# Fitting a nanobody to a VRR-NUC domain

A methionine offers its greasy side chain from a helix of our target, a bacterial VRR-NUC domain-containing protein. Every structure and binding change here is computed, not measured.

Target: MTQEAFFHDWLVSHLQVRLARDYKEIKANIGEDRKHEFNKHYPDLILANQGMVLAIMEVETEESTTAEQAGRWKELAGLGAKLILMVPNHTRPKVMDLVLQAGLAGKVGVGSYEITIKM

Starting nanobody: QVQLQESGGGLVQAGGSLRLSCAASGQTFSINYMGWFRQAPGKEREFVALIRWSDGRPYYADSVQGRFTISRDNAETTVYLQMNSLKPEDTAVYYCAALGKGNWFLGEEYFYWGQGTQVTVSS

The two are predicted to dock like this:
């Protein structure tokens, strides 16, 4: 059960480094340590330039791509910054369905990730 | 590139019906979703309905569920919106929208847009 939380937090940390090429100011909320607030919420990543928040990002796992989690996406999408969902690549059809069922068409971006292990 | 042309808007009494059409042209084989958004005066553009092109699965905003029906003509790359039981709150400019294959972002900047057609519902 905690393996998903560890993987999620590792991904958030990794993305913070990876996205530094595109955003000069990135704040990450990892674990239950609520360091960086955006409009009374704690998105996984807050992506900014020159003190202006350009986007917020939520990292999902296969287990968290659920209708219940889409309720959180609705809350985050209403905060005034662009919401980007970062999801496992194979879950994109399910995530698109959840986003559309939540009425979030036109309001969210969907990025994806995958882990490849070559032997 | 995809170009979208709406038609069918107009003035109708509350409780009435209208049918909107939108025809796509250009690189239409690249379309993944097609449908409708609307914008009332002083409000942000909002989602109304989309149809997934691969299998025809529809999606609706809560505010129109049960009253509006989206459908398609696959051969002509045309989408229709049957609007029944219209209310004054449905008054808006209705925009046809399309999203291309390989595009997994749903922000407004990733859609192709038509010019819009006015729907006015009088009480």

Numbering is sequential along each chain. That methionine is the target's M96, and beyond its helix a loop leads into a strand. Replacements are always in the binder, and each variant is compared with the baseline, the best design so far.

## 1. W104F+L106D

Problem: What does W104F+L106D do in CDR3?

Solution: It brings a large predicted loss, with no reliable pose. W104 lay against target R92 and G111, and L106 against target M96, V99 and L100. A charge on that hydrophobic patch is probably costly, though neither replacement is tested alone.

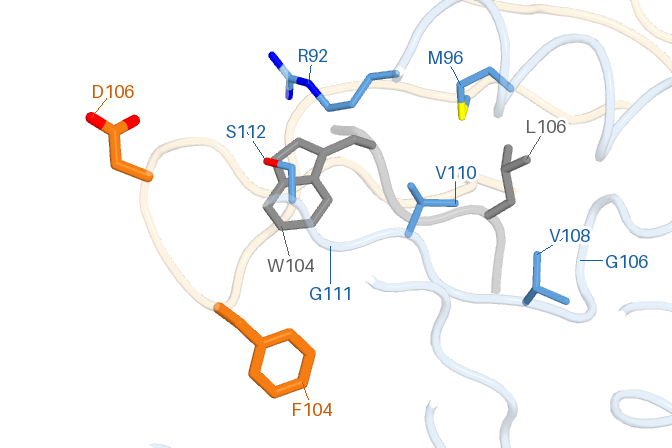
W104F+L106D laid onto the earlier pose near target R92 and M96, with old side chains gray, new ones orange and target residues blue. Throughout, dashed lines are the polar contacts of just the one model drawn; the text counts only contacts that most of the models share.

## 2. Y59I+L106G

Problem: How does Y59I+L106G fare?

Solution: The predicted loss is large, and the binder finds no dependable placement. CDR2's Y59 hydrogen-bonded to target D97 and rested on target L100 and Q101. Isoleucine lacks its ring and hydroxyl, while glycine removes leucine's hydrophobic bulk. Either could be responsible.

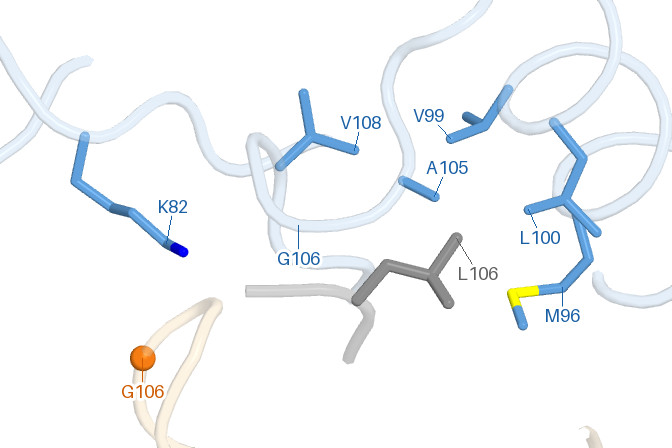
L106G laid onto the earlier pose near target M96, V99 and L100.

## 3. Y59V

Problem: What about Y59V alone?

Solution: This suffices for a large predicted loss, leaving the pose uncertain. Valine is presumably too short to cover the target helix from D97 to Q101.

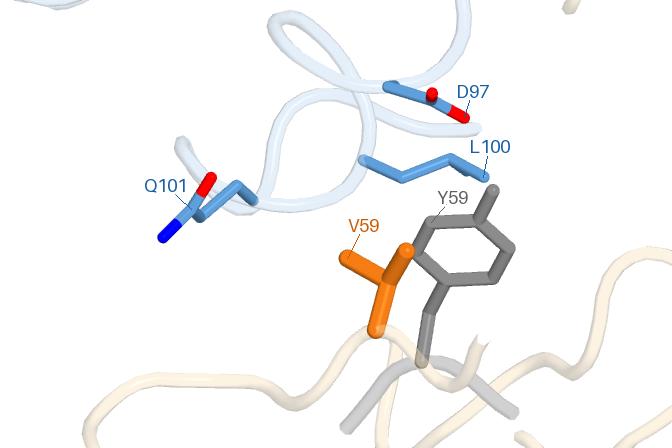
Y59V beside target D97, L100 and Q101.

## 4. F105S+G107I

Problem: What follows from F105S+G107I in CDR3?

Solution: Predicted binding falls steeply, and no convincing complex forms. F105 lay on target V110 and G111, while binder G107 paired backbones with target V108. Lost packing or crowding by the branched isoleucine could explain it.

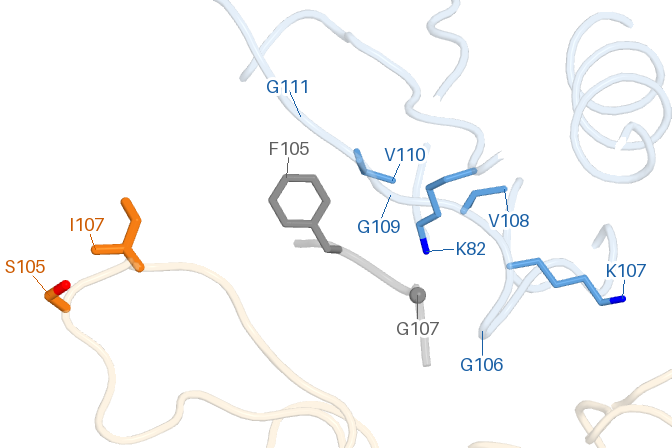
F105S+G107I laid onto the earlier pose along target G106 to G111.

## 5. R57K+N103D

Problem: How does R57K+N103D compare?

Solution: It gives a predicted gain and becomes the baseline. In CDR2, K57 keeps arginine's salt bridge to target D97. In CDR3, D103 grazes target M96, where asparagine had no steady contact. Such small changes do not explain the gain.

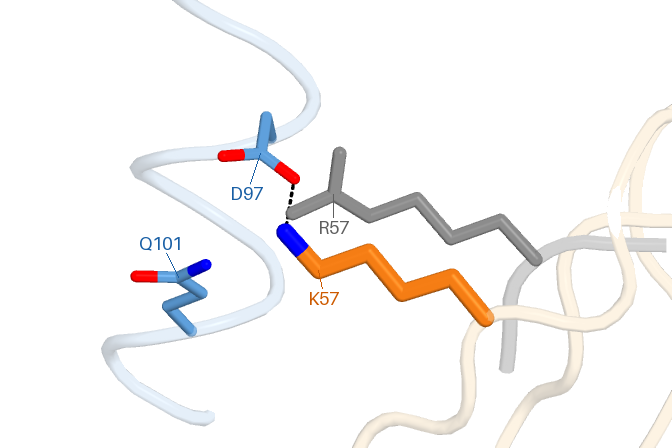
R57K near target D97 and Q101.

## 6. R52Y

Problem: What happens with R52Y in CDR2?

Solution: A predicted loss results. In this baseline R52 also forms a salt bridge with target D97, whereas tyrosine makes no lasting contact. The carboxylate apparently favors a positive partner here.

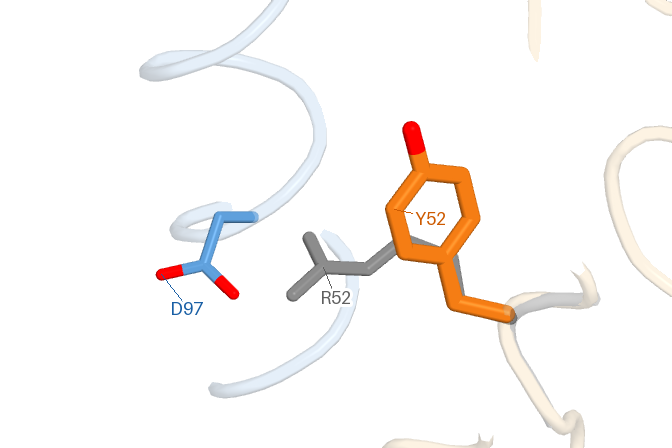
R52Y near target D97.

## 7. Y59V+E108L

Problem: Where does Y59V+E108L lead?

Solution: To a large predicted loss, without a trustworthy pose. Y59's hold on the target helix is removed, and CDR3's E108, which touched target G106, turns hydrophobic. Y59V was damaging alone, so we learn little about E108L.

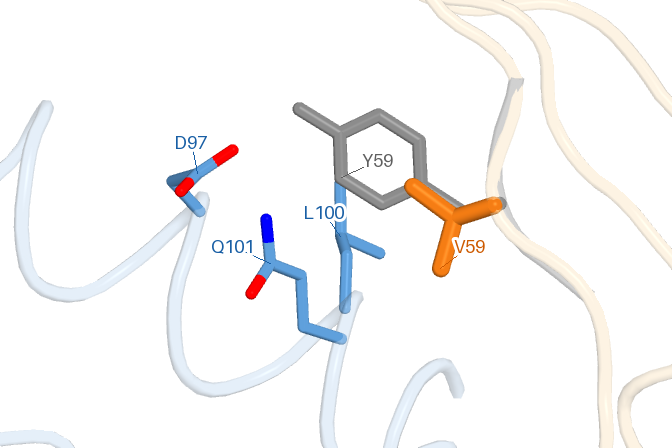
Y59V laid onto the earlier pose near target D97, L100 and Q101.

## 8. W104Y+F105D+G107S

Problem: What does CDR3 make of W104Y+F105D+G107S?

Solution: The variant earns a predicted gain and is carried forward. Y104 keeps tryptophan's contacts with target R92 and M96 and adds P93. D105 trades some of phenylalanine's strand packing for a hydrogen bond to target V110's backbone. S107 retains the pairing with target V108 and hydrogen-bonds to target K82. Polar groups seem to suit this strand edge, though no replacement can claim the credit alone.

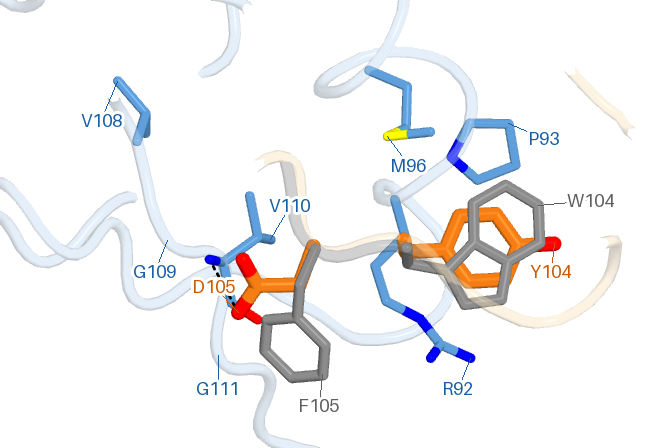
W104Y and F105D near target R92, P93, M96 and V108 to G111.

## 9. Y59W+Y104W

Problem: What is the effect of Y59W+Y104W?

Solution: Predicted binding is essentially unchanged, so the baseline stays. W104 matches tyrosine's contacts, and W59 covers target D97, L100 and Q101 without the hydrogen bond. Binder K57 loses its salt bridge, while binder L50 reaches target L100. A broad ring at 59 may matter more than the hydroxyl.

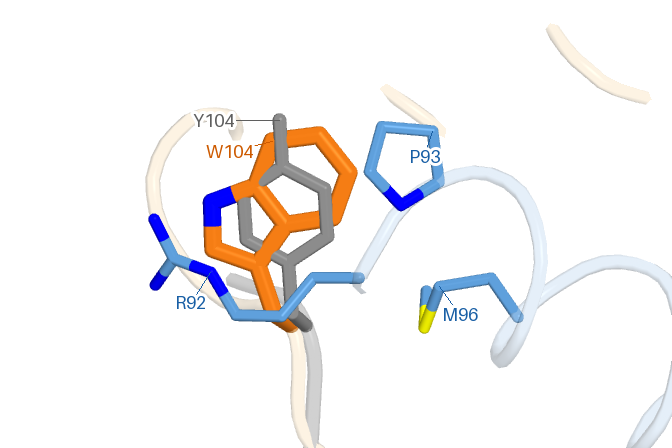
Y104W beside target R92, P93 and M96.

## 10. W53R

Problem: Does W53R in CDR2 make a difference?

Solution: Yes, a predicted loss. Neither side chain steadily touches the target, so the contacts offer no explanation.

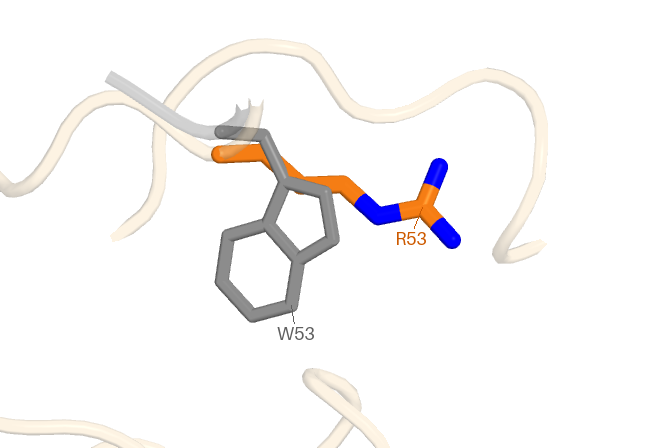
W53R, with no target residue close enough to draw.

## 11. G100L

Problem: And G100L in CDR3?

Solution: A predicted gain makes this the new baseline. Neither glycine nor leucine holds a target contact. Leucine might restrict the loop's flexibility, but that is conjecture.

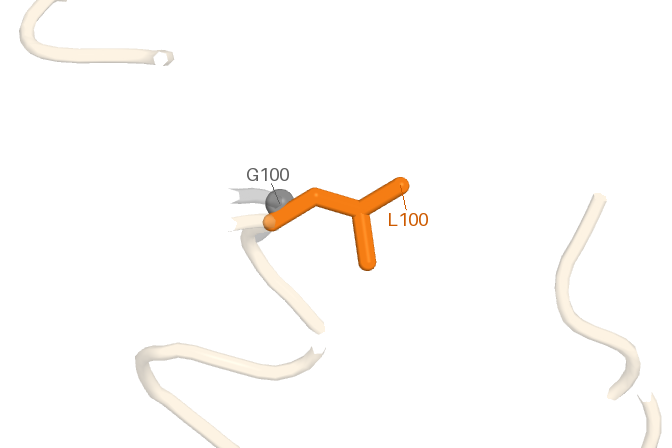
G100L, with no target residue close enough to draw.

## 12. W53R+E108A+Y110S

Problem: What comes of W53R+E108A+Y110S?

Solution: Predicted binding stays about level, and the baseline stands. A108 hydrogen-bonds to target G106, backbone to backbone, where glutamate packed. Binder positions 53 and 110 remain without steady contacts, and the side-chain hydrogen bonds of D105 and S107 disappear. The contacts do not explain the even result.

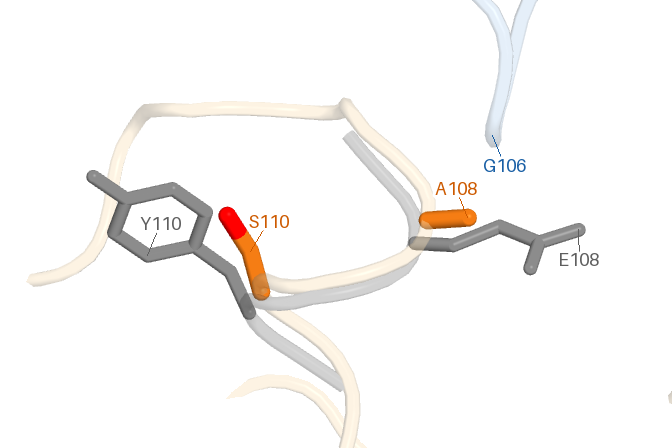
E108A and Y110S, with target G106.

## 13. L99S+Y104F+D105Y

Problem: How does CDR3 take L99S+Y104F+D105Y?

Solution: With a large predicted loss. S99 lacks leucine's light touch on target M96, and F104 keeps target R92 but leaves P93 and M96. Y105 lies on the target strand without aspartate's hydrogen bond, and S107 releases target K82. Weakening along both helix and strand probably adds up.

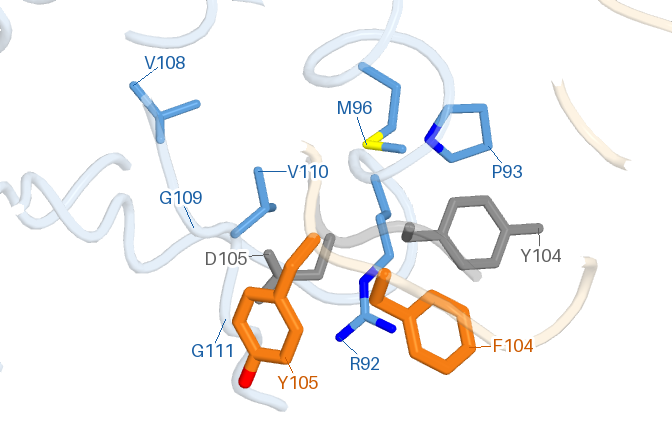
Y104F and D105Y near target R92, P93, M96 and V108 to G111.

## 14. Y33Q+L106I+F111R

Problem: What should we expect of Y33Q+L106I+F111R?

Solution: The predicted loss is large, with no credible pose. CDR1's Y33 and CDR3's L106 both covered target M96 and L100, while F111 brushed target G106. Polar glutamine and differently branched isoleucine may fit that patch poorly, but the causes cannot be separated.

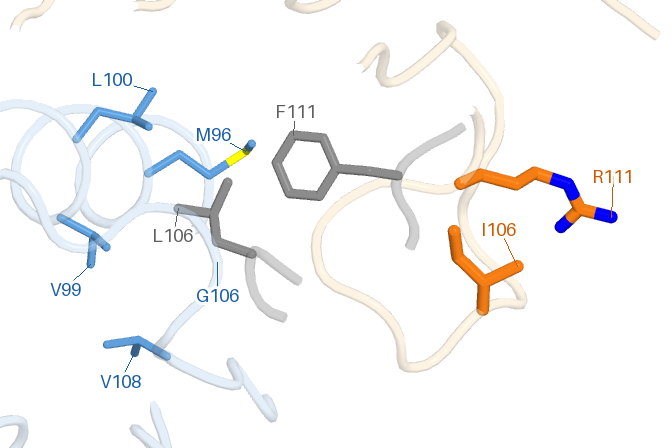
L106I and F111R laid onto the earlier pose near target M96, V99, L100 and G106.

## 15. S107L

Problem: What does S107L do in CDR3?

Solution: It produces a predicted loss. Leucine keeps the backbone pairing with target V108 and packs against target K82 and K107 to G109. However, serine's hydrogen bond to K82 goes, as does D105's to target V110. The added packing apparently cannot repay them.

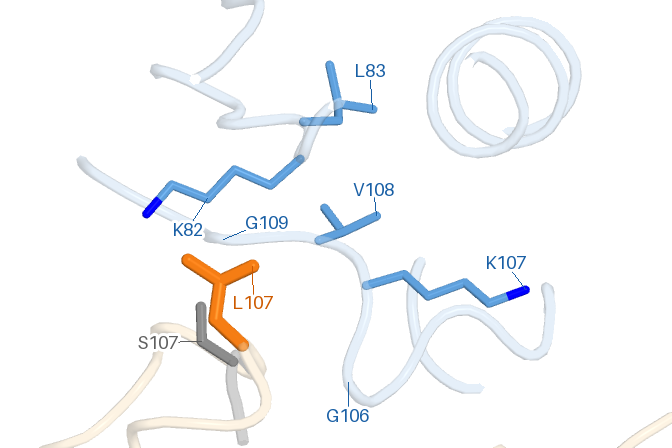
S107L among target K82, L83 and G106 to G109.

## What the target wants

The best design carries R57K+G100L+N103D+W104Y+F105D+G107S, a large predicted gain over the start, with a confidently modelled interface.

Final nanobody: QVQLQESGGGLVQAGGSLRLSCAASGQTFSINYMGWFRQAPGKEREFVALIRWSDGKPYYADSVQGRFTISRDNAETTVYLQMNSLKPEDTAVYYCAALLKGDYDLSEEYFYWGQGTQVTVSS

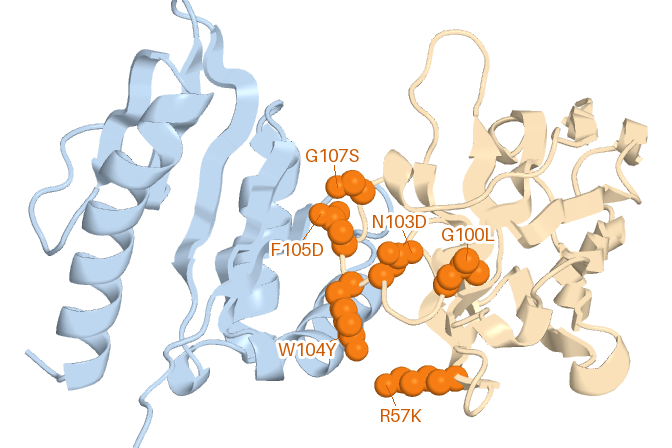
The final complex, target pale blue and binder pale orange, with changed side chains as orange spheres.

The predictions favor hydrophobic cover for the target's M96, V99 and L100, supplied by binder Y33 and L106, although neither is tested alone. They favor tyrosine or tryptophan at binder positions 59 and 104, and positive side chains at 52 and 57 facing target D97.

Along the target's loop and strand, they favor backbone pairing through binder 106 and 107, with small polar side chains at 105 and 107 reaching target V110's backbone and K82. Leucine is preferred to glycine at binder 100, despite making no steady contact. In the framework, F37 and F47 rest on the target loop, and D62 pairs with target K74, all untested.

The predictions argue against shrinking binder Y59, trading away R52's charge or putting bulk at binder 107, and they urge caution with L106, since every variant that replaces it loses a reliable pose.